# Designing a minibinder for a Rhodotorula YjgF-like protein

Target, the YjgF-like protein from Rhodotorula: MPAITAPGAPKPSPYLSSAIQTGNTLYLSGQCGVSPETGEFISGTVGDRTKRAMKNVEAILQAAGMTLADVVSSTIYLSAYTRDFEAMNIAYVESFPRGMTLPARTCIGVAALPKGTDVEISCIAVKQPSKAKL

Starting binder: SALLQAIEDEEDWLELLRAQVEGAKAARERLRGIMEEIRRSPGPRSPEAQQELATLRAAREESDEVIVRLQGKIAAARAELARLRAQL

Backbone model:
Amino acid sequence: MPAITAPGAPKPSPYLSSAIQTGNTLYLSGQCGVSPETGEFISGTVGDRTKRAMKNVEAILQAAGMTLADVVSSTIYLSAYTRDFEAMNIAYVESFPRGMTLPARTCIGVAALPKGTDVEISCIAVKQPSKAKL
Amino acid sequence: SALLQAIEDEEDWLELLRAQVEGAKAARERLRGIMEEIRRSPGPRSPEAQQELATLRAAREESDEVIVRLQGKIAAARAELARLRAQL
């Protein structure tokens, strides 16, 4: 199964692929608030890093010929759940085009995330039939 | 009709935005409560507690900024809804 190469998303670590596609289903690695240009975690708030993570998810989807509308499941990890949930949640919702059906979701608190960051988002997407063929 | 659907869509959008404002306000209040609990601890504050208070203060500032941004979106949604309803 080919790994997805996404120029608009950060390079994956040597231990994983950014995404693996099998059939119509795309399994994305967890995305953090990392700049694809610098490879560094962006500064600011959990809301800022959530938006950056969602842009990284979107770049990977686009490289696979998909959009955020194809995301069927997301899992959100927070290292400080009680502090950060609402700010993350608002930024997450704002990352989707208005009126789009939001994916199924789990959000949980975890002890730690890579490099001490505060948010990570993992998604599964299923490619939808082209409207032009109908 | 397309006009009635656009009105309904704008009403749903406004409802979502209002729910987000209430969530941000609740988060701001929750963060205040956590900070008060830390401040009630007897004795001198540890460096860890001082850092946690600073982090919570920044998170409350983020809630304030988010509320302002969302209120701007609400104003725009109300204006659009008024424009659509004027076409009935």
């Amino acid at each position: 199964m080919p790994a997805i190469t996404a120029p608009g998303a950060p390079k994956p670590s040597p231990y994983l692929s950014s995404a693996i596609q099998t059939g119509n289903t795309l399994y994305l690695s967890g995305q953090c608030g990392v700049s694809p240009e610098t490879g560094e975690f962006i500064s600011g708030t959990v809301g800022d890093r959530t938006k950056r993570a969602m842009k990284n998810v979107e770049a990977i989807l686009q490289a696979a010929g998909m959009t955020l509308a194809d995301v069927v499941s997301s899992t959100i990890y927070l290292s400080a759940y009680t502090r950060d949930f609402e700010a993350m949640n608002i930024a997450y919702v704002e990352s989707f085009p208005r009126g789009m059906t939001l994916p199924a979701r789990t959000c949980i608190g975890v002890a730690a995330l890579p490099k001490g960051t505060d948010v990570e988002i993992s998604c599964i997407a299923v490619k939808q039939p082209s409207k032009a063929k109908l | 009709s397309a006009l009635l659907q656009a009105i309904e869509d704008e009403e749903d959008w406004l409802e979502l935005l209002r729910a987000q404002v209430e969530g941000a306000k609740a988060a701001r209040e929750r963060l205040r409560g956590i900070m008060e609990e830390i401040r009630r601890s007897p004795g001198p504050r540890s460096p860890e507690a001082q850092q946690e208070l600073a982090t919570l203060r920044a998170a409350r500032e983020e809630s304030d900024e988010v509320i302002v941004r969302l209120q701007g979106k609400i104003a725009a949604a109300r204006a659009e809804l008024a424009r659509l309803r004027a076409q009935l």

Every structure and binding outcome here comes from computation rather than experiment.

## Candidate 1

Problem: Trp13, on the binder's first helix, rests against target Arg98. What is Trp13 to Tyr likely to do to binding?

Solution: Likely nothing, and Trp13 stays. Tyrosine also lies against Arg98, suggesting that either aromatic ring serves.

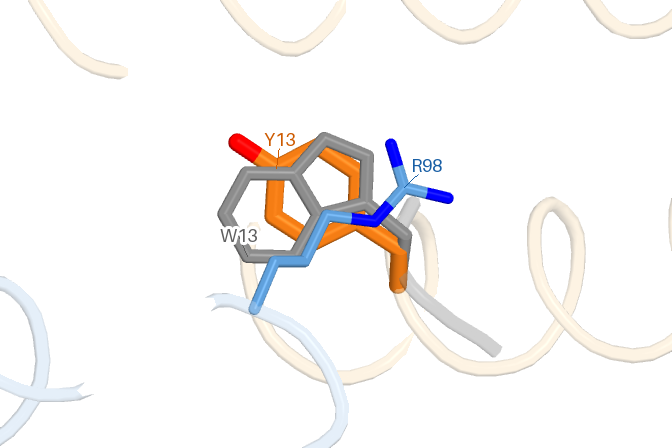
Trp13 to Tyr beside target Arg98, with the old side chain gray, the new one orange and the target blue. These views use one predicted model apiece and draw its polar contacts as dashes; the text counts only contacts that most of the models share.

## Candidate 2

Problem: Val66, on the binder's second helix, touches target Ile90. With Val66 to Ile, how would the binder fare?

Solution: Likely better, making this the running best. Isoleucine keeps Ile90 and also reaches target Ala87, so its extra carbon probably fills out a hydrophobic contact.

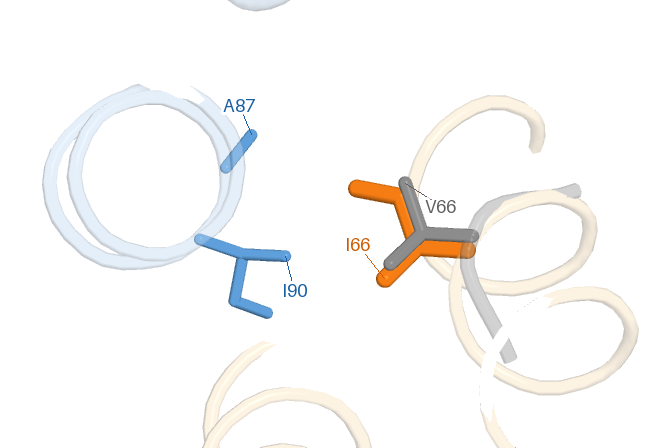
Val66 to Ile, with target Ala87 and Ile90.

## Candidate 3

Problem: The binder's first-helix Ala27 sits against target Glu86. Before Ala27 to Phe goes on the order sheet, does it hurt binding?

Solution: Yes, predicted binding suffers badly, and Ala27 stays. No reliable bound arrangement emerges, perhaps because a ring cannot fit where a methyl group did.

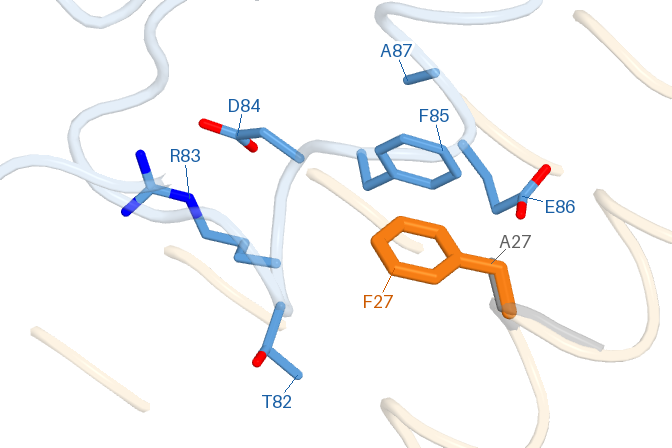
Ala27 to Phe overlaid on the earlier design's pose, with target Thr82 through Ala87.

## Candidate 4

Problem: The binder's first-helix Gln20 contacts target Ile90. What is Gln20 to Phe likely to do to binding?

Solution: Likely enhance it, and Phe20 joins the running best. The ring spans target Ile90 and Val93, a nonpolar patch that plausibly suits it better than a polar amide.

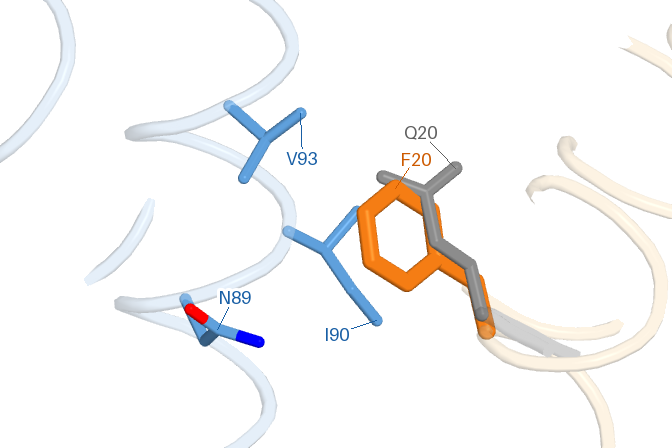
Gln20 to Phe, with target Asn89, Ile90 and Val93.

## Candidate 5

Problem: The binder's second-helix Arg69 forms a salt bridge with target Glu94 but lies near the target's similarly charged Lys51. How would Arg69 to Tyr fare against the running best?

Solution: Likely far worse, so Arg69 remains. Tyrosine touches and hydrogen-bonds to Glu94, but the charge pairing is gone. Binder Glu62 also loses its hydrogen bond to the target's Gly47 backbone and its contact with target Ala87. These losses apparently outweigh any relief from repulsion.

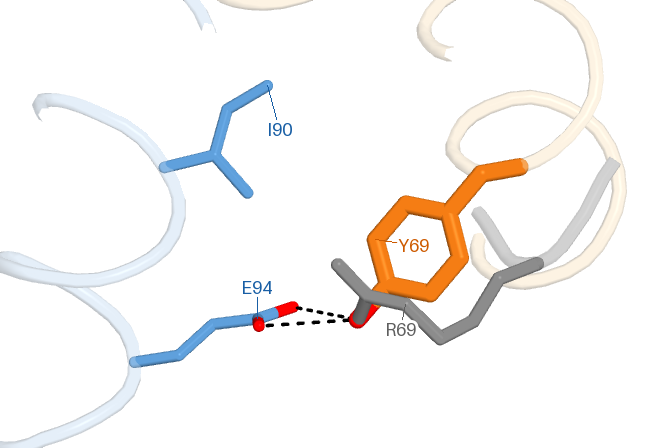
Arg69 to Tyr, with target Ile90 and Glu94.

## Candidate 6

Problem: The binder's first-helix Arg30 only grazes target Thr82. Does Arg30 to Ser hurt binding?

Solution: Yes, predicted binding suffers, and Arg30 is kept. Serine grazes Thr82 too, while binder Glu62 loses contact with target Ala87. The local contacts do not explain the decline, though a subtle shift in docking might.

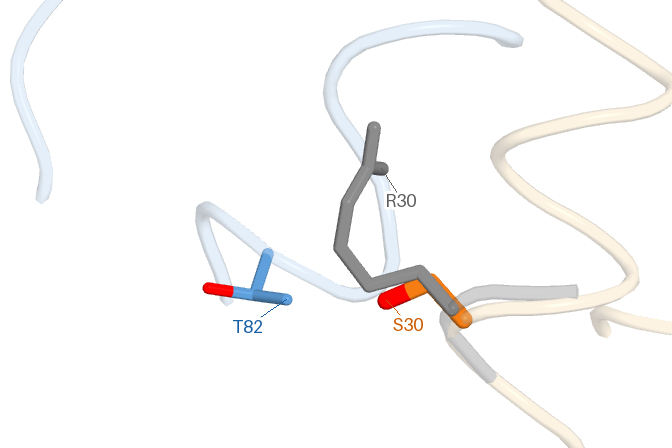
Arg30 to Ser, with target Thr82.

## Candidate 7

Problem: The binder's first-helix Leu16 just brushes target Val93. What should we expect Leu16 to Phe to do to binding?

Solution: Likely diminish it sharply, so Leu16 stays. The ring settles against Val93, but binder Lys73 loses its salt bridge to target Glu94. The added bulk may displace a more valuable interaction.

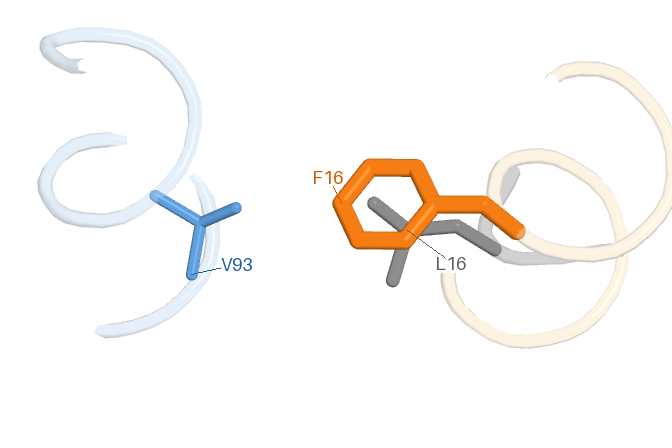
Leu16 to Phe, with target Val93.

## Candidate 8

Problem: The binder's first-helix Glu10 makes a salt bridge with target Arg98. Were the binder to carry Glu10 to Met, how would it fare?

Solution: Likely worse than the running best, which keeps Glu10. Methionine makes only glancing contact with Arg98, and the missing negative charge is the probable cause of the decline.

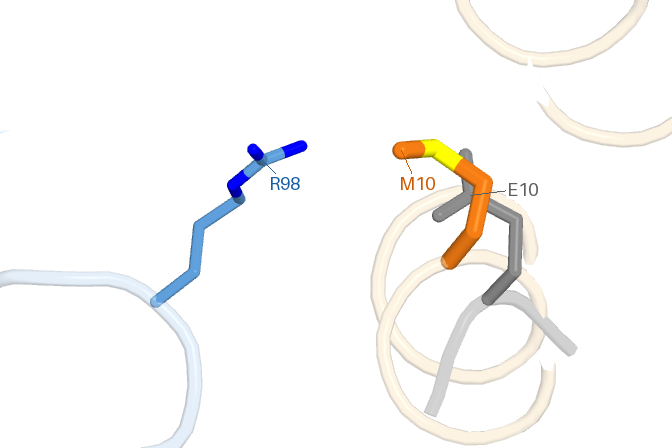
Glu10 to Met, with target Arg98.

## Candidate 9

Problem: Binder Trp13 lies against target Arg98. Before we order Trp13 to Glu, should we expect it to hurt binding?

Solution: Yes, modelled binding weakens, and Trp13 remains. Glutamate keeps the contact and even adds a salt bridge to Arg98. A broad aromatic face may be worth more here, especially as binder Glu10 already offers that arginine a negative charge.

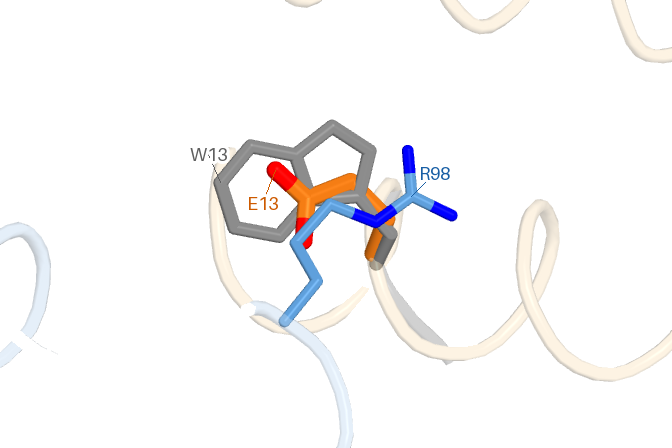
Trp13 to Glu, with target Arg98.

## Candidate 10

Problem: The binder's second-helix Ala59 sits against target Arg83. What is Ala59 to Leu likely to do to binding?

Solution: Likely diminish it greatly, so Ala59 stays. The binder cannot be placed on the target with confidence. Crowding around Arg83 is a reasonable guess, since leucine needs much more room than alanine.

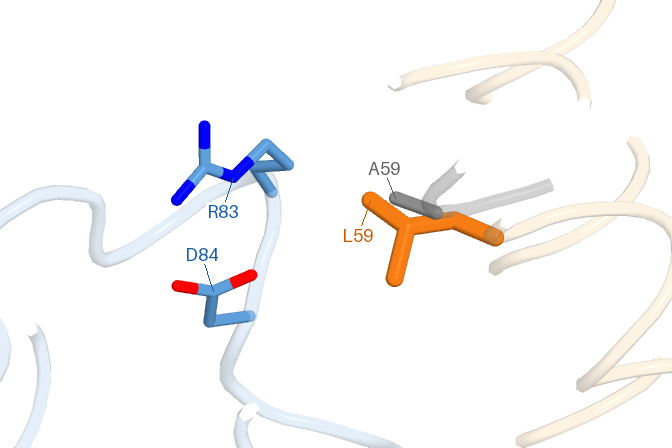
Ala59 to Leu, with target Arg83 and Asp84.

## Candidate 11

Problem: Binder Ala27 touches target Glu86. How would Ala27 to Lys compare with the running best?

Solution: Likely far worse, and alanine is retained. Lysine could in principle pair with Glu86, yet no dependable complex is predicted. Together with the phenylalanine result, this suggests that space is the constraint.

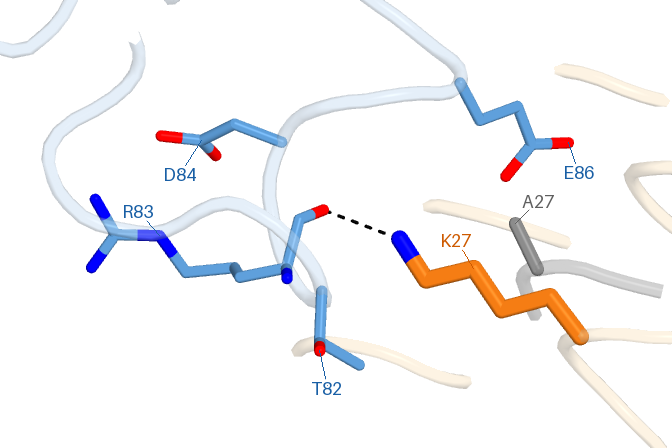
Ala27 to Lys, with target Thr82, Arg83, Asp84 and Glu86.

## Candidate 12

Problem: The binder's first-helix Gly23 scarcely meets target Glu86, while binder Arg69 pairs with target Glu94 near target Lys51. Do Gly23 to Tyr and Arg69 to Thr together hurt binding?

Solution: Yes, predicted binding suffers severely, and neither is kept. The binder's placement becomes uncertain. Tyrosine may crowd the interface and threonine cannot form a salt bridge, but their effects cannot be separated here.

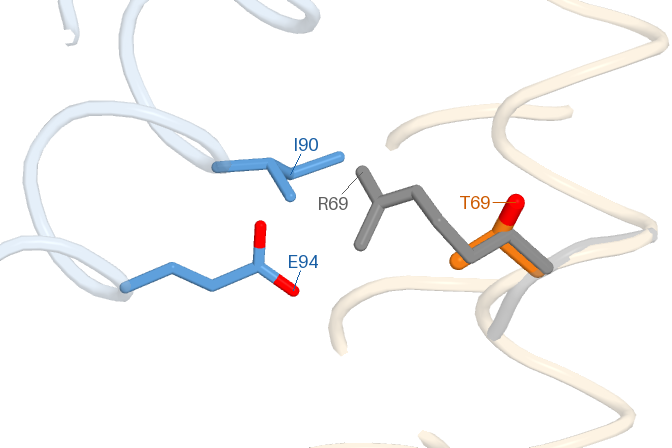
Arg69 to Thr overlaid on the earlier design's pose, with target Ile90 and Glu94.

## Candidate 13

Problem: Binder Trp13 still leans on target Arg98. With Phe20 and Ile66 now in the binder, what is Trp13 to Tyr likely to do?

Solution: Again likely nothing, and the running best stands. Tyrosine preserves the Arg98 contact. Set beside the glutamate result, this supports a preference for an aromatic ring.

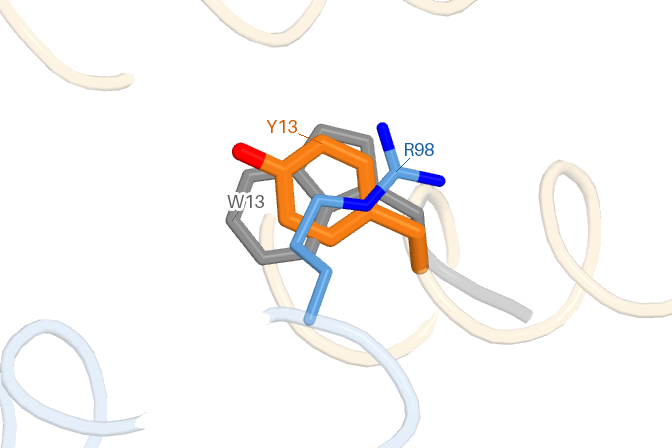
Trp13 to Tyr, with target Arg98.

## Candidate 14

Problem: The binder's second-helix Thr55 lightly touches target Arg83. Were the binder to carry Thr55 to Asp, how would it fare?

Solution: Likely better, and Asp55 enters the running best. Aspartate rests against Arg83 and forms a salt bridge with it, probably helping by supplying an opposite charge with little added bulk.

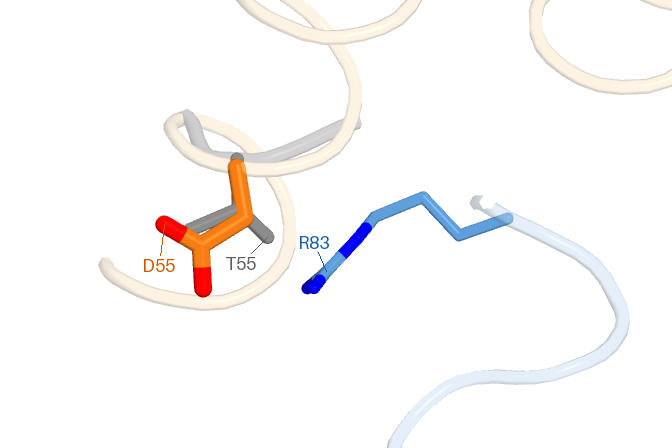
Thr55 to Asp, with target Arg83.

## Candidate 15

Problem: The binder's second-helix Glu62 touches target Thr45 and Ala87, and hydrogen-bonds to Thr45 and the target's Gly47 backbone. Before Glu62 to Phe is ordered, does it hurt binding?

Solution: Yes, computed binding falls steeply, so Glu62 stays. Phenylalanine still touches Thr45 and Ala87 but makes neither hydrogen bond, suggesting that those bonds provide much of this position's value.

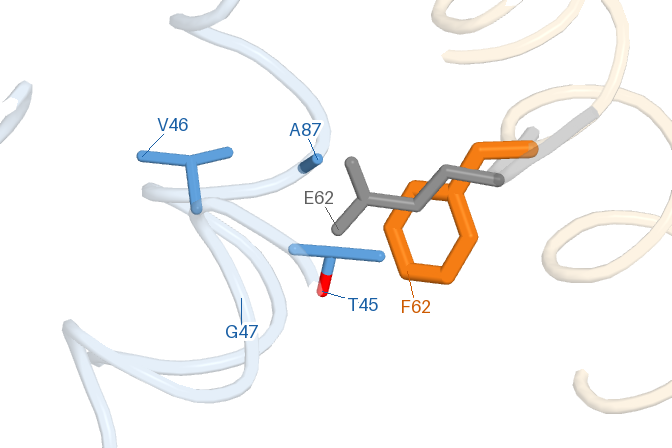
Glu62 to Phe, with target Thr45, Val46, Gly47 and Ala87.

## Candidate 16

Problem: Ser63 and Asp64, on the binder's second helix, have no consistent contact with the target. What are Ser63 to Leu and Asp64 to Arg together likely to do to binding?

Solution: Likely enhance it, and both join the running best. Leu63 reaches target Glu86 and Ala87, while Arg64 finds no lasting partner on the target. The new packing is a plausible reason, but this comparison cannot credit either mutation alone.

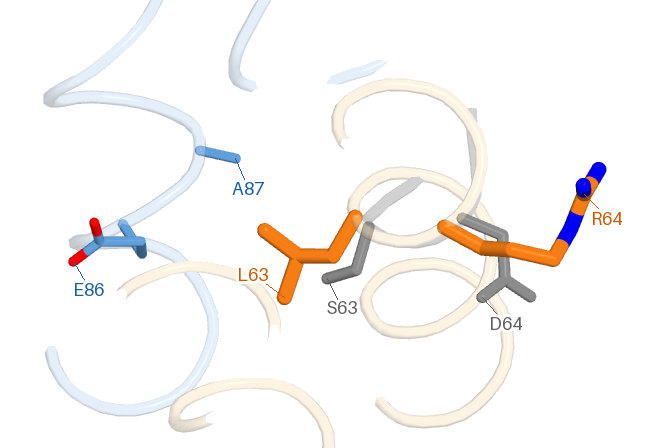
Ser63 to Leu and Asp64 to Arg, with target Glu86 and Ala87.

## Candidate 17

Problem: Binder Leu63 now lies against target Glu86 and Ala87. How would Leu63 to Val fare relative to the running best?

Solution: Likely worse, so Leu63 stays. The shorter valine maintains neither contact, which suggests that leucine's reach matters. The contribution of binder Arg64 remains unknown.

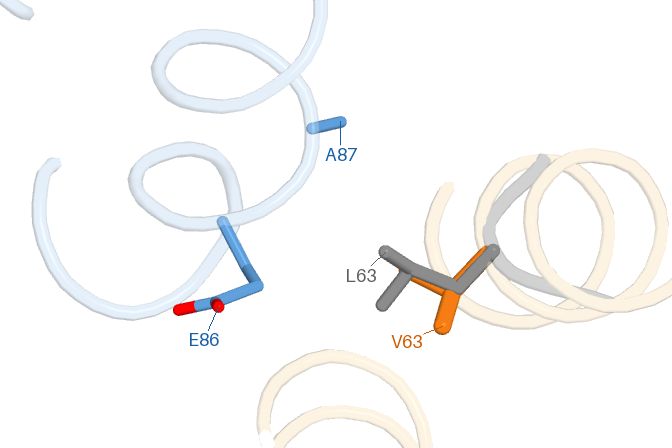
Leu63 to Val, with target Glu86 and Ala87.

## What this target wants from a binder

The best design overall is candidate 16: SALLQAIEDEEDWLELLRAFVEGAKAARERLRGIMEEIRRSPGPRSPEAQQELADLRAAREELREIIVRLQGKIAAARAELARLRAQL

It carries Gln20 to Phe, Thr55 to Asp, Ser63 to Leu, Asp64 to Arg and Val66 to Ile. Its interface is modelled with confidence, and its predicted binding is far better than the starting binder's.

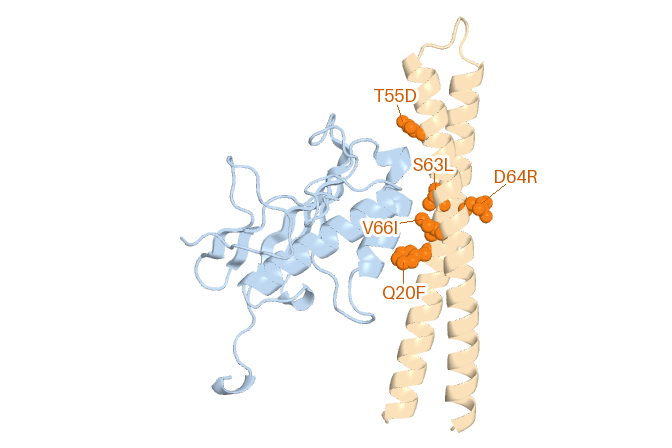
The final complex, with the target pale blue, the binder pale orange and side chains that differ from the start as orange spheres.

The predictions favor a hydrophobic center, with binder Phe20, Leu63 and Ile66 covering the target helix at Glu86, Ala87, Ile90 and Val93. Around it, they favor matched polar groups: binder Glu10 with target Arg98, binder Asp55 with target Arg83, and binder Arg69 and Lys73 with target Glu94. They also favor an aromatic ring at binder position 13, and hydrogen bonds from binder Glu62 to target Thr45 and Gly47.

On the binder, the predictions argue against bulky replacements for Ala27 or Ala59, a shorter side chain at 63, and trading salt bridges or hydrogen bonds for packing. Even lightly engaged positions deserve care: Leu16 is preferred to phenylalanine, and Arg30 to serine.